# Minibinder Mutations Against a Peptidase M23 Domain-Containing Protein

The target is a peptidase M23 domain-containing protein from unclassified Desulfobacteraceae, possibly one domain of a longer chain.

Target sequence: METRHFGEYLKKCNRLDEAGFQEWIFYPGMLFRSPDKWWGNKGTRPAPHEGLDICLYRTKDGRQIRFDENIKIPVAYNGEVVRIIADFLGKSVYIKHDIRDNAGRYFYSLYGHTLPFDFLRKGSIVNAGDIIGTVSDIRKKTKIFPHLHISMAWISENYPPEKLNWDTIGSSADIILLNPMDALGDQYAVI

Starting minibinder: MEDLFNPDPENKEELKELYEELEESAEEQPNSPIYQALRKALKEAIENGHDAEEVKELLEIFIR

Predicted starting complex, target first:
């Protein structure tokens, strides 16, 4: 399975290379399985981070650029939207991909804190690189700046999609979370 | 945390919007005792006219 395509789609659909993109920037709390928050008074997450928070990159001329609500969100692989649910900061979009492991589990990707396009709904078929919406403008709700949460997981064949939420994605024995960093395929710094 | 009273009518409306957003996201964390505590705290903030910016900092504890 090629893992780096998501990062290429994200940069392409947002013209980040034309803007001088050099590398992604992460605070430690943005990383997969971090026990710590990266916002507010810091402190501990309720559970280790279920994915990767993406919102910050450095340009070749040394500027640090934050995402805003104009950032478009591409899907990583061909698939079907199986759930769209409110996640307080926006909506979480769960996509089941026709990719299986040796145990017969399906590969899923989760795109959190989004404003999905109006046409996107459960049952929508998507192709790799298709844009499903934008990063949600959360600044009225919180001091956290706009960001994309992405999770990737193997999920048991018969797991009902209507049970997918933050509680289950982080704790269910039927769900094996993966580190989404491999899907970016670019240089990055942790600061 | 500073507990500042904010009498601006826009502040109270902002708190009500936050409450509605929290209610809409209940299915993301249906088994969370923290959700119930935040829901109660936000109701009290609306009643007492607490500053919405201070309340947003508390809600950040809940965010995944």
């Amino acid at each position: 399975m090629e893992t780096r395509h998501f990062g290429e789609y994200l940069k392409k659909c947002n013209r980040l290379d034309e803007a001088g993109f050099q590398e992604w920037i992460f605070y430690p709390g943005m990383l997969f399985r971090s026990p710590d928050k990266w916002w507010g008074n810091k402190g501990t997450r309720p559970a280790p981070h279920e994915g990767l928070d993406i919102c910050l990159y450095r340009t070749k001329d040394g500027r640090q650029i934050r995402f805003d609500e104009n950032i478009k969100i591409p899907v990583a692989y061909n698939g079907e939207v199986v759930r769209i649910i409110a996640d307080f900061l926006g909506k979480s979009v769960y996509i089941k991909h026709d990719i299986r492991d040796n145990a017969g589990r399906y590969f899923y990707s989760l795109y959190g804190h989004t404003l999905p396009f109006d046409f996107l709904r459960k049952g929508s078929i998507v192709n790799a690189g298709d844009i499903i919406g934008t990063v949600s403008d959360i600044r009225k709700k919180t001091k956290i700046f706009p960001h994309l949460h992405i999770s990737m997981a193997w999920i048991s064949e018969n797991y009902p999609p209507e049970k997918l939420n933050w509680d289950t994605i982080g704790s269910s024995a039927d769900i094996i979370l993966l580190n989404p960093m491999d899907a970016l395929g670019d240089q990055y710094a942790v600061i | 945390m500073e507990d500042l009273f904010n009498p601006d009518p826009e502040n109270k409306e902002e708190l009500k919007e936050l409450y509605e957003e929290l209610e809409e996201s209940a299915e993301e964390q249906p088994n969370s005792p923290i959700y119930q505590a935040l829901r109660k705290a936000l109701k009290e903030a609306i009643e007492n006219g607490h500053d919405a910016e201070e309340v947003k900092e508390l809600l950040e504890i809940f965010i995944r």

Every structure and binding effect described here is a computed prediction; none has been measured.

## E21A

E21A, in the binder's first helix, is predicted to be helpful, and it becomes the parent. The starting design has no reliable predicted placement on the target, so Glu21 has no contacts to compare. With Ala21 the binder settles into a site where this residue rests against target Phe88 and Lys141. A likely reason is that a small, uncharged side chain suits the aromatic Phe88 better than a charged one.

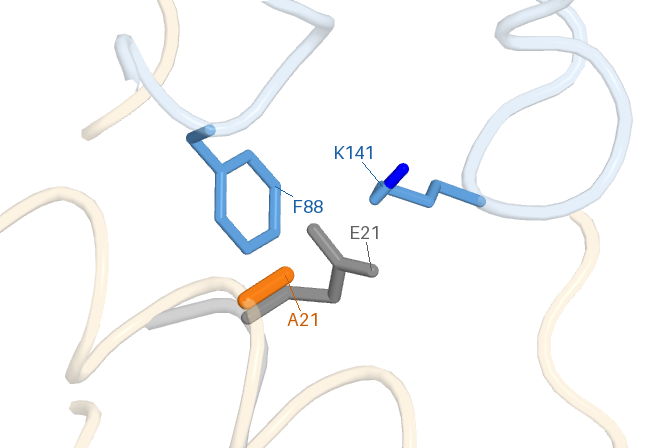
E21A in close-up, with the old side chain in gray, the new one in orange, and target Phe88 and Lys141 in blue. These views use one predicted model apiece and draw its polar contacts as dashes; the text follows the consensus of the predictions, so the two can differ.

## S25A + E28D + Q29H

S25A + E28D + Q29H, at the end of helix 1 and the start of the next loop, is predicted to be helpful as a set, and it replaces the parent. Ala25 touches the same target residues as Ser25: Ala86, Asp87 and Phe88. Glu28 sits close to target Asp87, which has the same charge, while bonding to Ser92, Tyr94 and Trp166. Asp28 instead lies against Ile85, its side chain hydrogen-bonds to the backbone of Ala86, and its own backbone bonds to Asn165. Gln29 makes only slight contact with the target, whereas His29 sits against Asn165 and Trp166. The binder also shifts, and its Glu24 gains a salt bridge with target Lys91. Relief of the repulsion near Asp87 may contribute, but the three mutations cannot be separated.

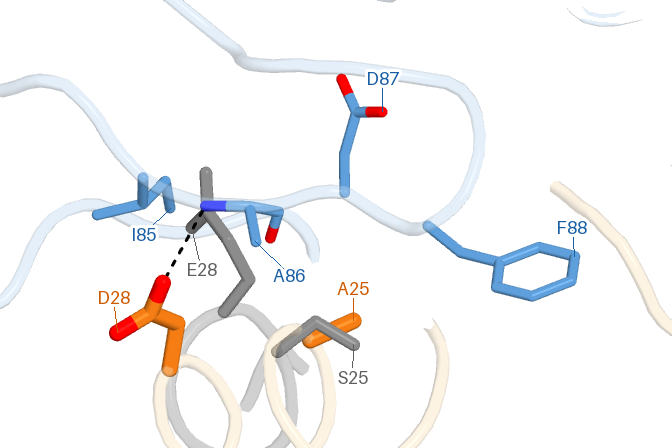
S25A and E28D near target Ile85, Ala86, Asp87 and Phe88, with the old binder laid onto the new pose.

## L18Q + A25G + R64T

L18Q + A25G + R64T is predicted to be very harmful, and the parent stays. In the parent, Leu18 lies against target Lys141, Ala25 covers Ala86, Asp87 and Phe88, and Arg64, at the binder's C-terminus, forms salt bridges with Glu50 and Asp167 while resting on Trp166. The variant has no dependable placement, so no new contacts can be read. Threonine has no charge with which to replace arginine's salt bridges, a plausible part of the loss, though the share of each mutation is unknown.

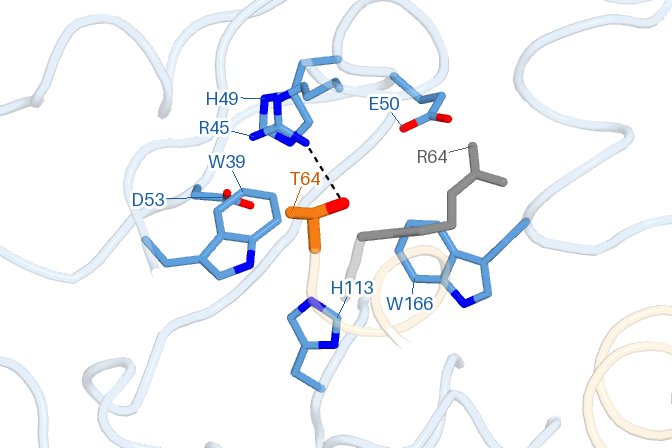
R64T in close-up, with target residues including Glu50 and Trp166.

## D28P + E53L + R64D

D28P + E53L + R64D is also predicted to be very harmful, and the parent is unchanged. Asp28 holds Ile85, Ala86 and Asn165 of the target, Glu53 in helix 3 only grazes Lys143, and Arg64 pairs with Glu50 and Asp167. Again the variant has no trustworthy pose. Aspartate at 64 would put a negative charge where the target is itself negative, which probably hurts, but proline in a helix is often disruptive too, and the round does not tell them apart.

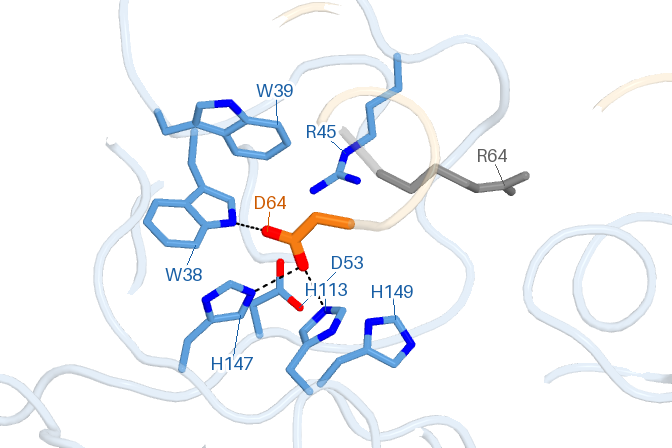
R64D in close-up, with target residues including Trp39, Arg45 and His113.

## E57H

E57H, a single mutation in helix 3, is predicted to be very harmful, so the parent carries on. Glu57 has only a marginal contact with target Lys143, and the histidine variant loses its reliable placement. Removing a negative charge near a lysine may matter, but so slight a contact does not account for so large an effect.

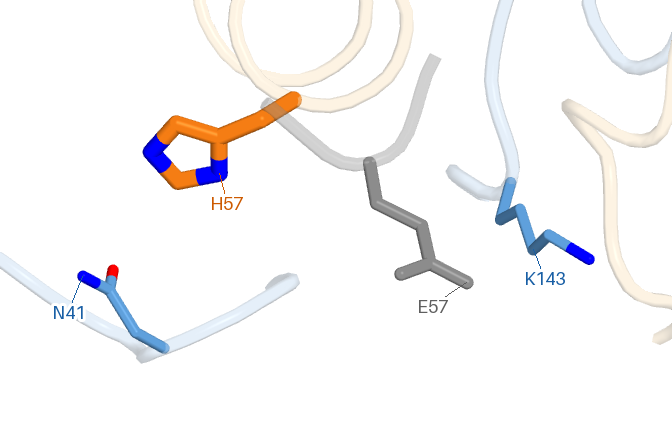
E57H near target Asn41 and Lys143, with the variant laid onto the earlier design's pose.

## Y35F + I61D + R64L

Y35F + I61D + R64L is predicted to be harmless, with no real change, and the parent is kept. Phe35, in helix 2, sits against target Asp87, where Tyr35 makes only light contact with Asp87 and Phe88. Residue 61, near the end of helix 3, keeps its backbone hydrogen bond to Lys37 as either isoleucine or aspartate. Leu64 gives up both of arginine's salt bridges but still lies against Trp166 and adds Pro46. Its nonpolar contacts may offset part of the lost charge pairing, though the other mutations could be compensating instead.

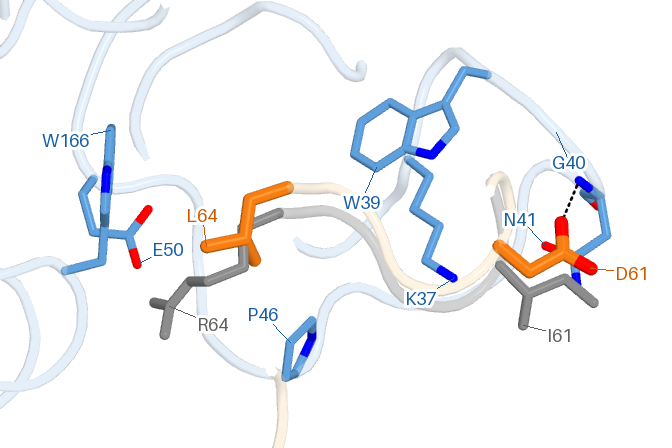
I61D and R64L in close-up, with target residues including Lys37, Pro46, Glu50 and Trp166.

## I34V

I34V alone is predicted to be neutral, and it is not carried forward. Ile34, at the start of helix 2, lightly touches target Pro46, and Val34 sits against the same residue a little more fully. The two side chains are both nonpolar and similar in size, which fits the lack of change.

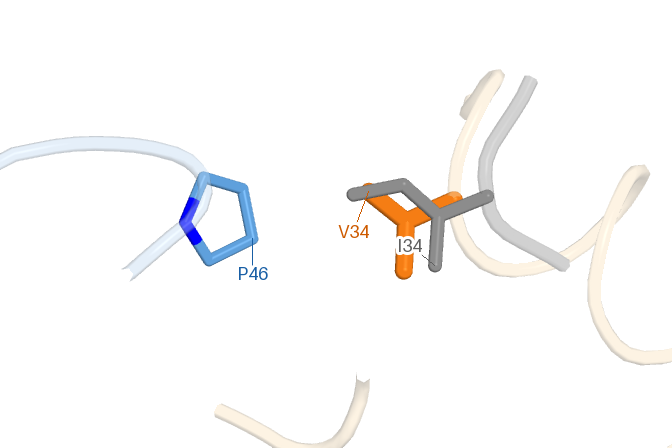
I34V in close-up beside target Pro46.

## I34V + A41I + I61D

I34V + A41I + I61D is predicted to be helpful, and all three mutations enter the parent. Val34 again rests on Pro46. Residue 41 has no steady contact with the target before or after. Asp61 keeps the backbone bond to target Lys37 and adds a salt bridge to the same lysine, a natural pairing of opposite charges. Because I34V alone changes nothing, the gain probably involves A41I, I61D or the combination, and the round cannot say which.

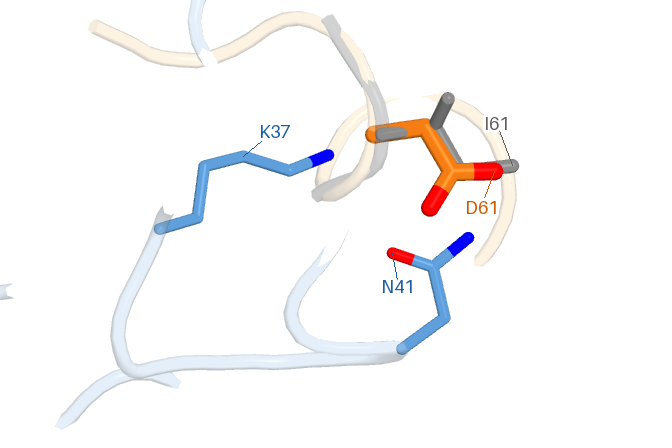
I61D in close-up with target Lys37 and Asn41.

## R64L

R64L, now made alone, is predicted to be very harmful, and the parent keeps Arg64. Arginine's salt bridges to target Glu50 and Asp167 disappear, along with its contact with Trp166. Leu64 moves onto Trp39 and Leu89 instead, and its backbone bonds to Arg45. The likeliest reason is that leucine cannot pair with the two acidic residues. The same substitution was tolerated in an earlier combination, so its cost seems to depend on the surrounding sequence.

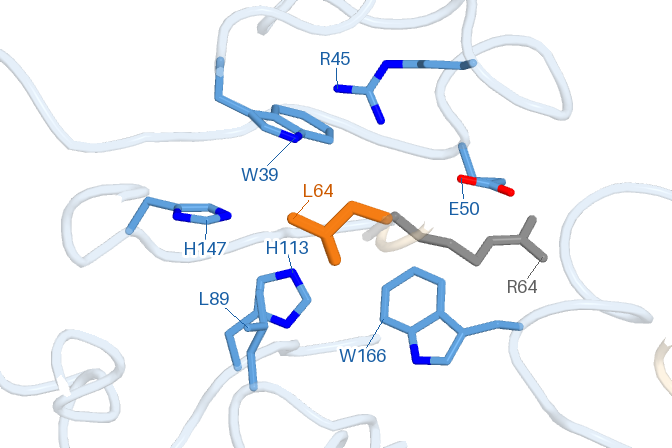
R64L in close-up, with target residues including Trp39, Glu50, Leu89 and Trp166.

## L22F + A25V + D61E

L22F + A25V + D61E is predicted to be harmful, and the parent remains. Leu22, in helix 1, rests on target Phe88, but the larger Phe22 hardly meets it. Val25 covers the same three residues as Ala25. Glu61 keeps the salt bridge to Lys37 but loses the backbone bond there. Elsewhere, His29 trades its contacts with Trp166 for Asp167. Added bulk on helix 1 may fit poorly, although D61E could share the blame.

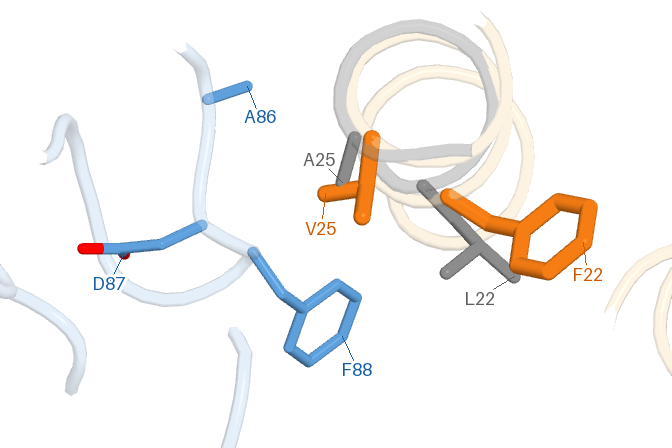
L22F and A25V in close-up with target Ala86, Asp87 and Phe88.

## S32N + Y35F + E60L

S32N + Y35F + E60L is predicted to be neutral, and the parent stays as it is. Asn32, in the loop after helix 1, keeps Ser32's hydrogen bond to target Asp167. Phe35 loses the bond that Tyr35's side chain makes to the backbone of Asp87. In helix 3, Glu60's side chain bonds to Thr142 and to the backbone of Lys143; Leu60 gives these up but lies against Trp39, Gly40, Lys143 and Ile144. Nonpolar contact may be making up for lost hydrogen bonds.

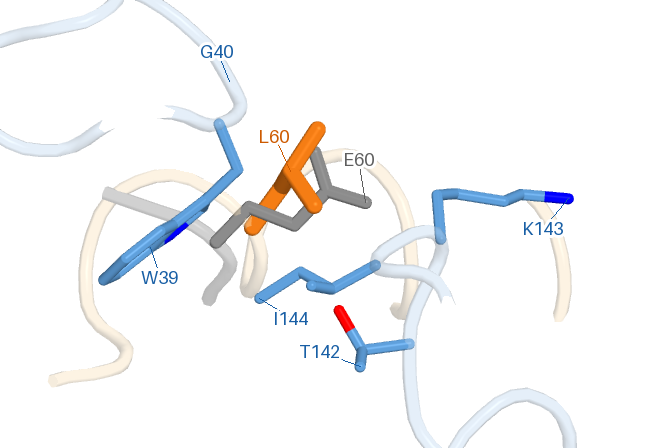
E60L in close-up, with target residues including Trp39, Thr142, Lys143 and Ile144.

## E60D + D61F + R64G

E60D + D61F + R64G is predicted to be very harmful, and the parent is retained. Asp60 preserves the hydrogen bonds of Glu60. Phe61 keeps the backbone bond to target Lys37 but loses the salt bridge, lying against Asn41 instead. Gly64 has no side chain to reach Glu50, Asp167 or Trp166. The lost charge pairs at 61 and 64 are the likelier causes, since position 60 changes little.

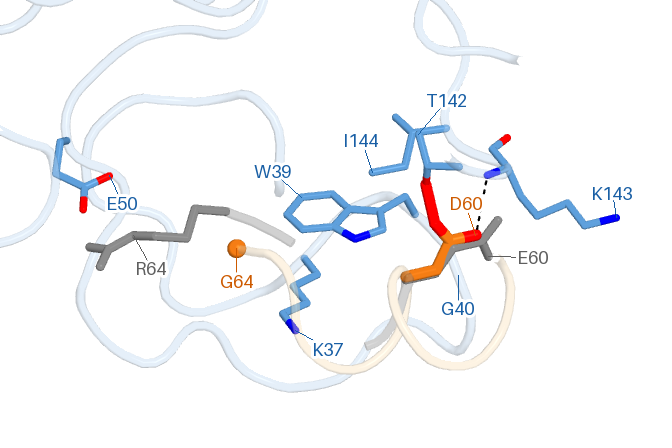
E60D and R64G in close-up, with target residues including Trp39, Glu50, Thr142 and Lys143.

## H29N

H29N, a single mutation in the loop after helix 1, is predicted to be very harmful, and His29 stays in the parent. Asn29 still touches target Asn165 and gains a hydrogen bond to Asp167, but it loses both the contact with Trp166 and the bond to that residue's backbone. Asparagine lacks histidine's aromatic ring, which probably suits the tryptophan better.

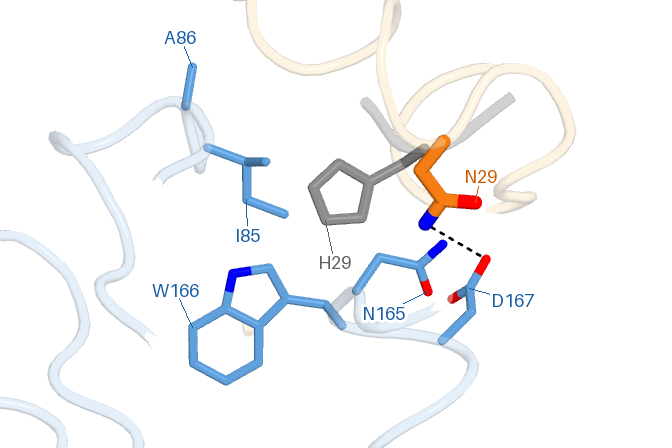
H29N in close-up, with target residues including Asn165, Trp166 and Asp167.

## E14F

E14F, in helix 1, is predicted to be very harmful, and the parent does not change. Glu14 only brushes target Lys140, and with Phe14 the binder has no dependable placement. Loss of a negative charge beside a lysine may play a part, but the contacts are too slight to explain the size of the effect.

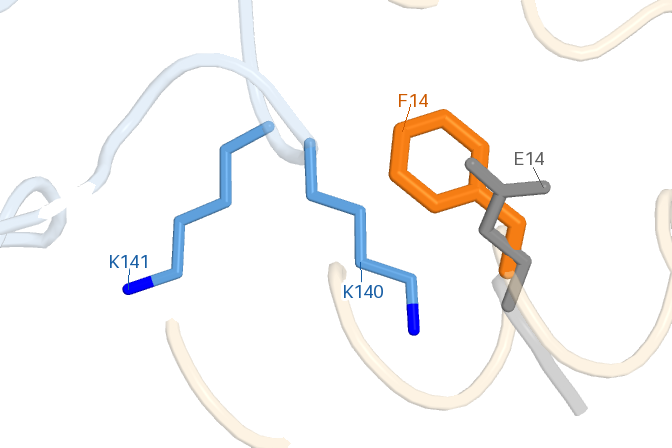
E14F in close-up with target Lys140 and Lys141.

## L22A

L22A is predicted to be very helpful, and it becomes the parent. Ala22 still rests on target Phe88, as Leu22 does. Around it, Tyr35 now reaches Trp166, Leu38 meets Phe88 and Ile63 touches Thr142, while Glu24 leaves Ala86 and Glu60's side chain loses its bond to the backbone of Lys143. The smaller side chain may let neighboring residues fit better against the target.

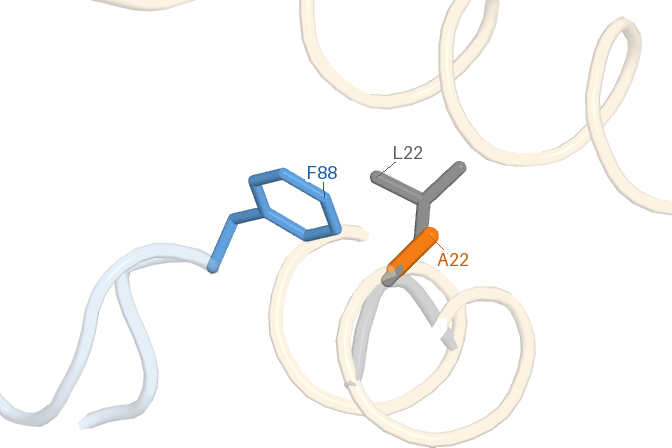
L22A in close-up beside target Phe88.

## The final design

The best design overall is the L22A variant, predicted to be far better than the start. It carries E21A + L22A + S25A + E28D + Q29H + I34V + A41I + I61D.

Final minibinder: MEDLFNPDPENKEELKELYEAAEEAAEDHPNSPVYQALRKILKEAIENGHDAEEVKELLEDFIR

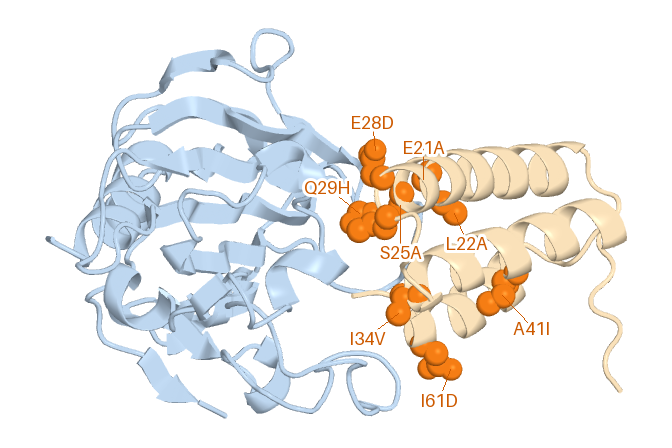
The whole final complex, with the target in pale blue, the binder in pale orange, and the side chains that differ from the start as orange spheres.

## What this target wants from a binder

The predictions favor small, nonpolar side chains where helix 1 meets target Phe88. Alanine at 21 and at 22 is supported by single mutations, and the larger phenylalanine at 22 appears only in a harmful set. Alanine at 25 also fits, but glycine and valine were tried there only in combinations, so their own effects are open.

At the end of that helix, Asp28 suits Ile85, Ala86 and Asn165, though it arrived with other mutations. His29 has firmer support: it covers Trp166, and asparagine alone is predicted to be very harmful.

At the C-terminus, the predictions favor arginine at 64, facing Glu50 and Trp166. Threonine, aspartate and glycine all appear in very harmful sets, and leucine is very harmful alone, though tolerated in one combination. Aspartate at 61 suits Lys37, with its separate contribution unproven.

Positions 34 and 35 look more forgiving: valine replaces isoleucine at 34 without cost, and phenylalanine at 35 appears only in neutral sets. Position 60 tolerates leucine in one such set.

What to avoid, on these predictions, is bulk at 22, loss of the positive charge at 64, and replacement of Glu14 or Glu57 near the target's lysines, even though their contacts look minor.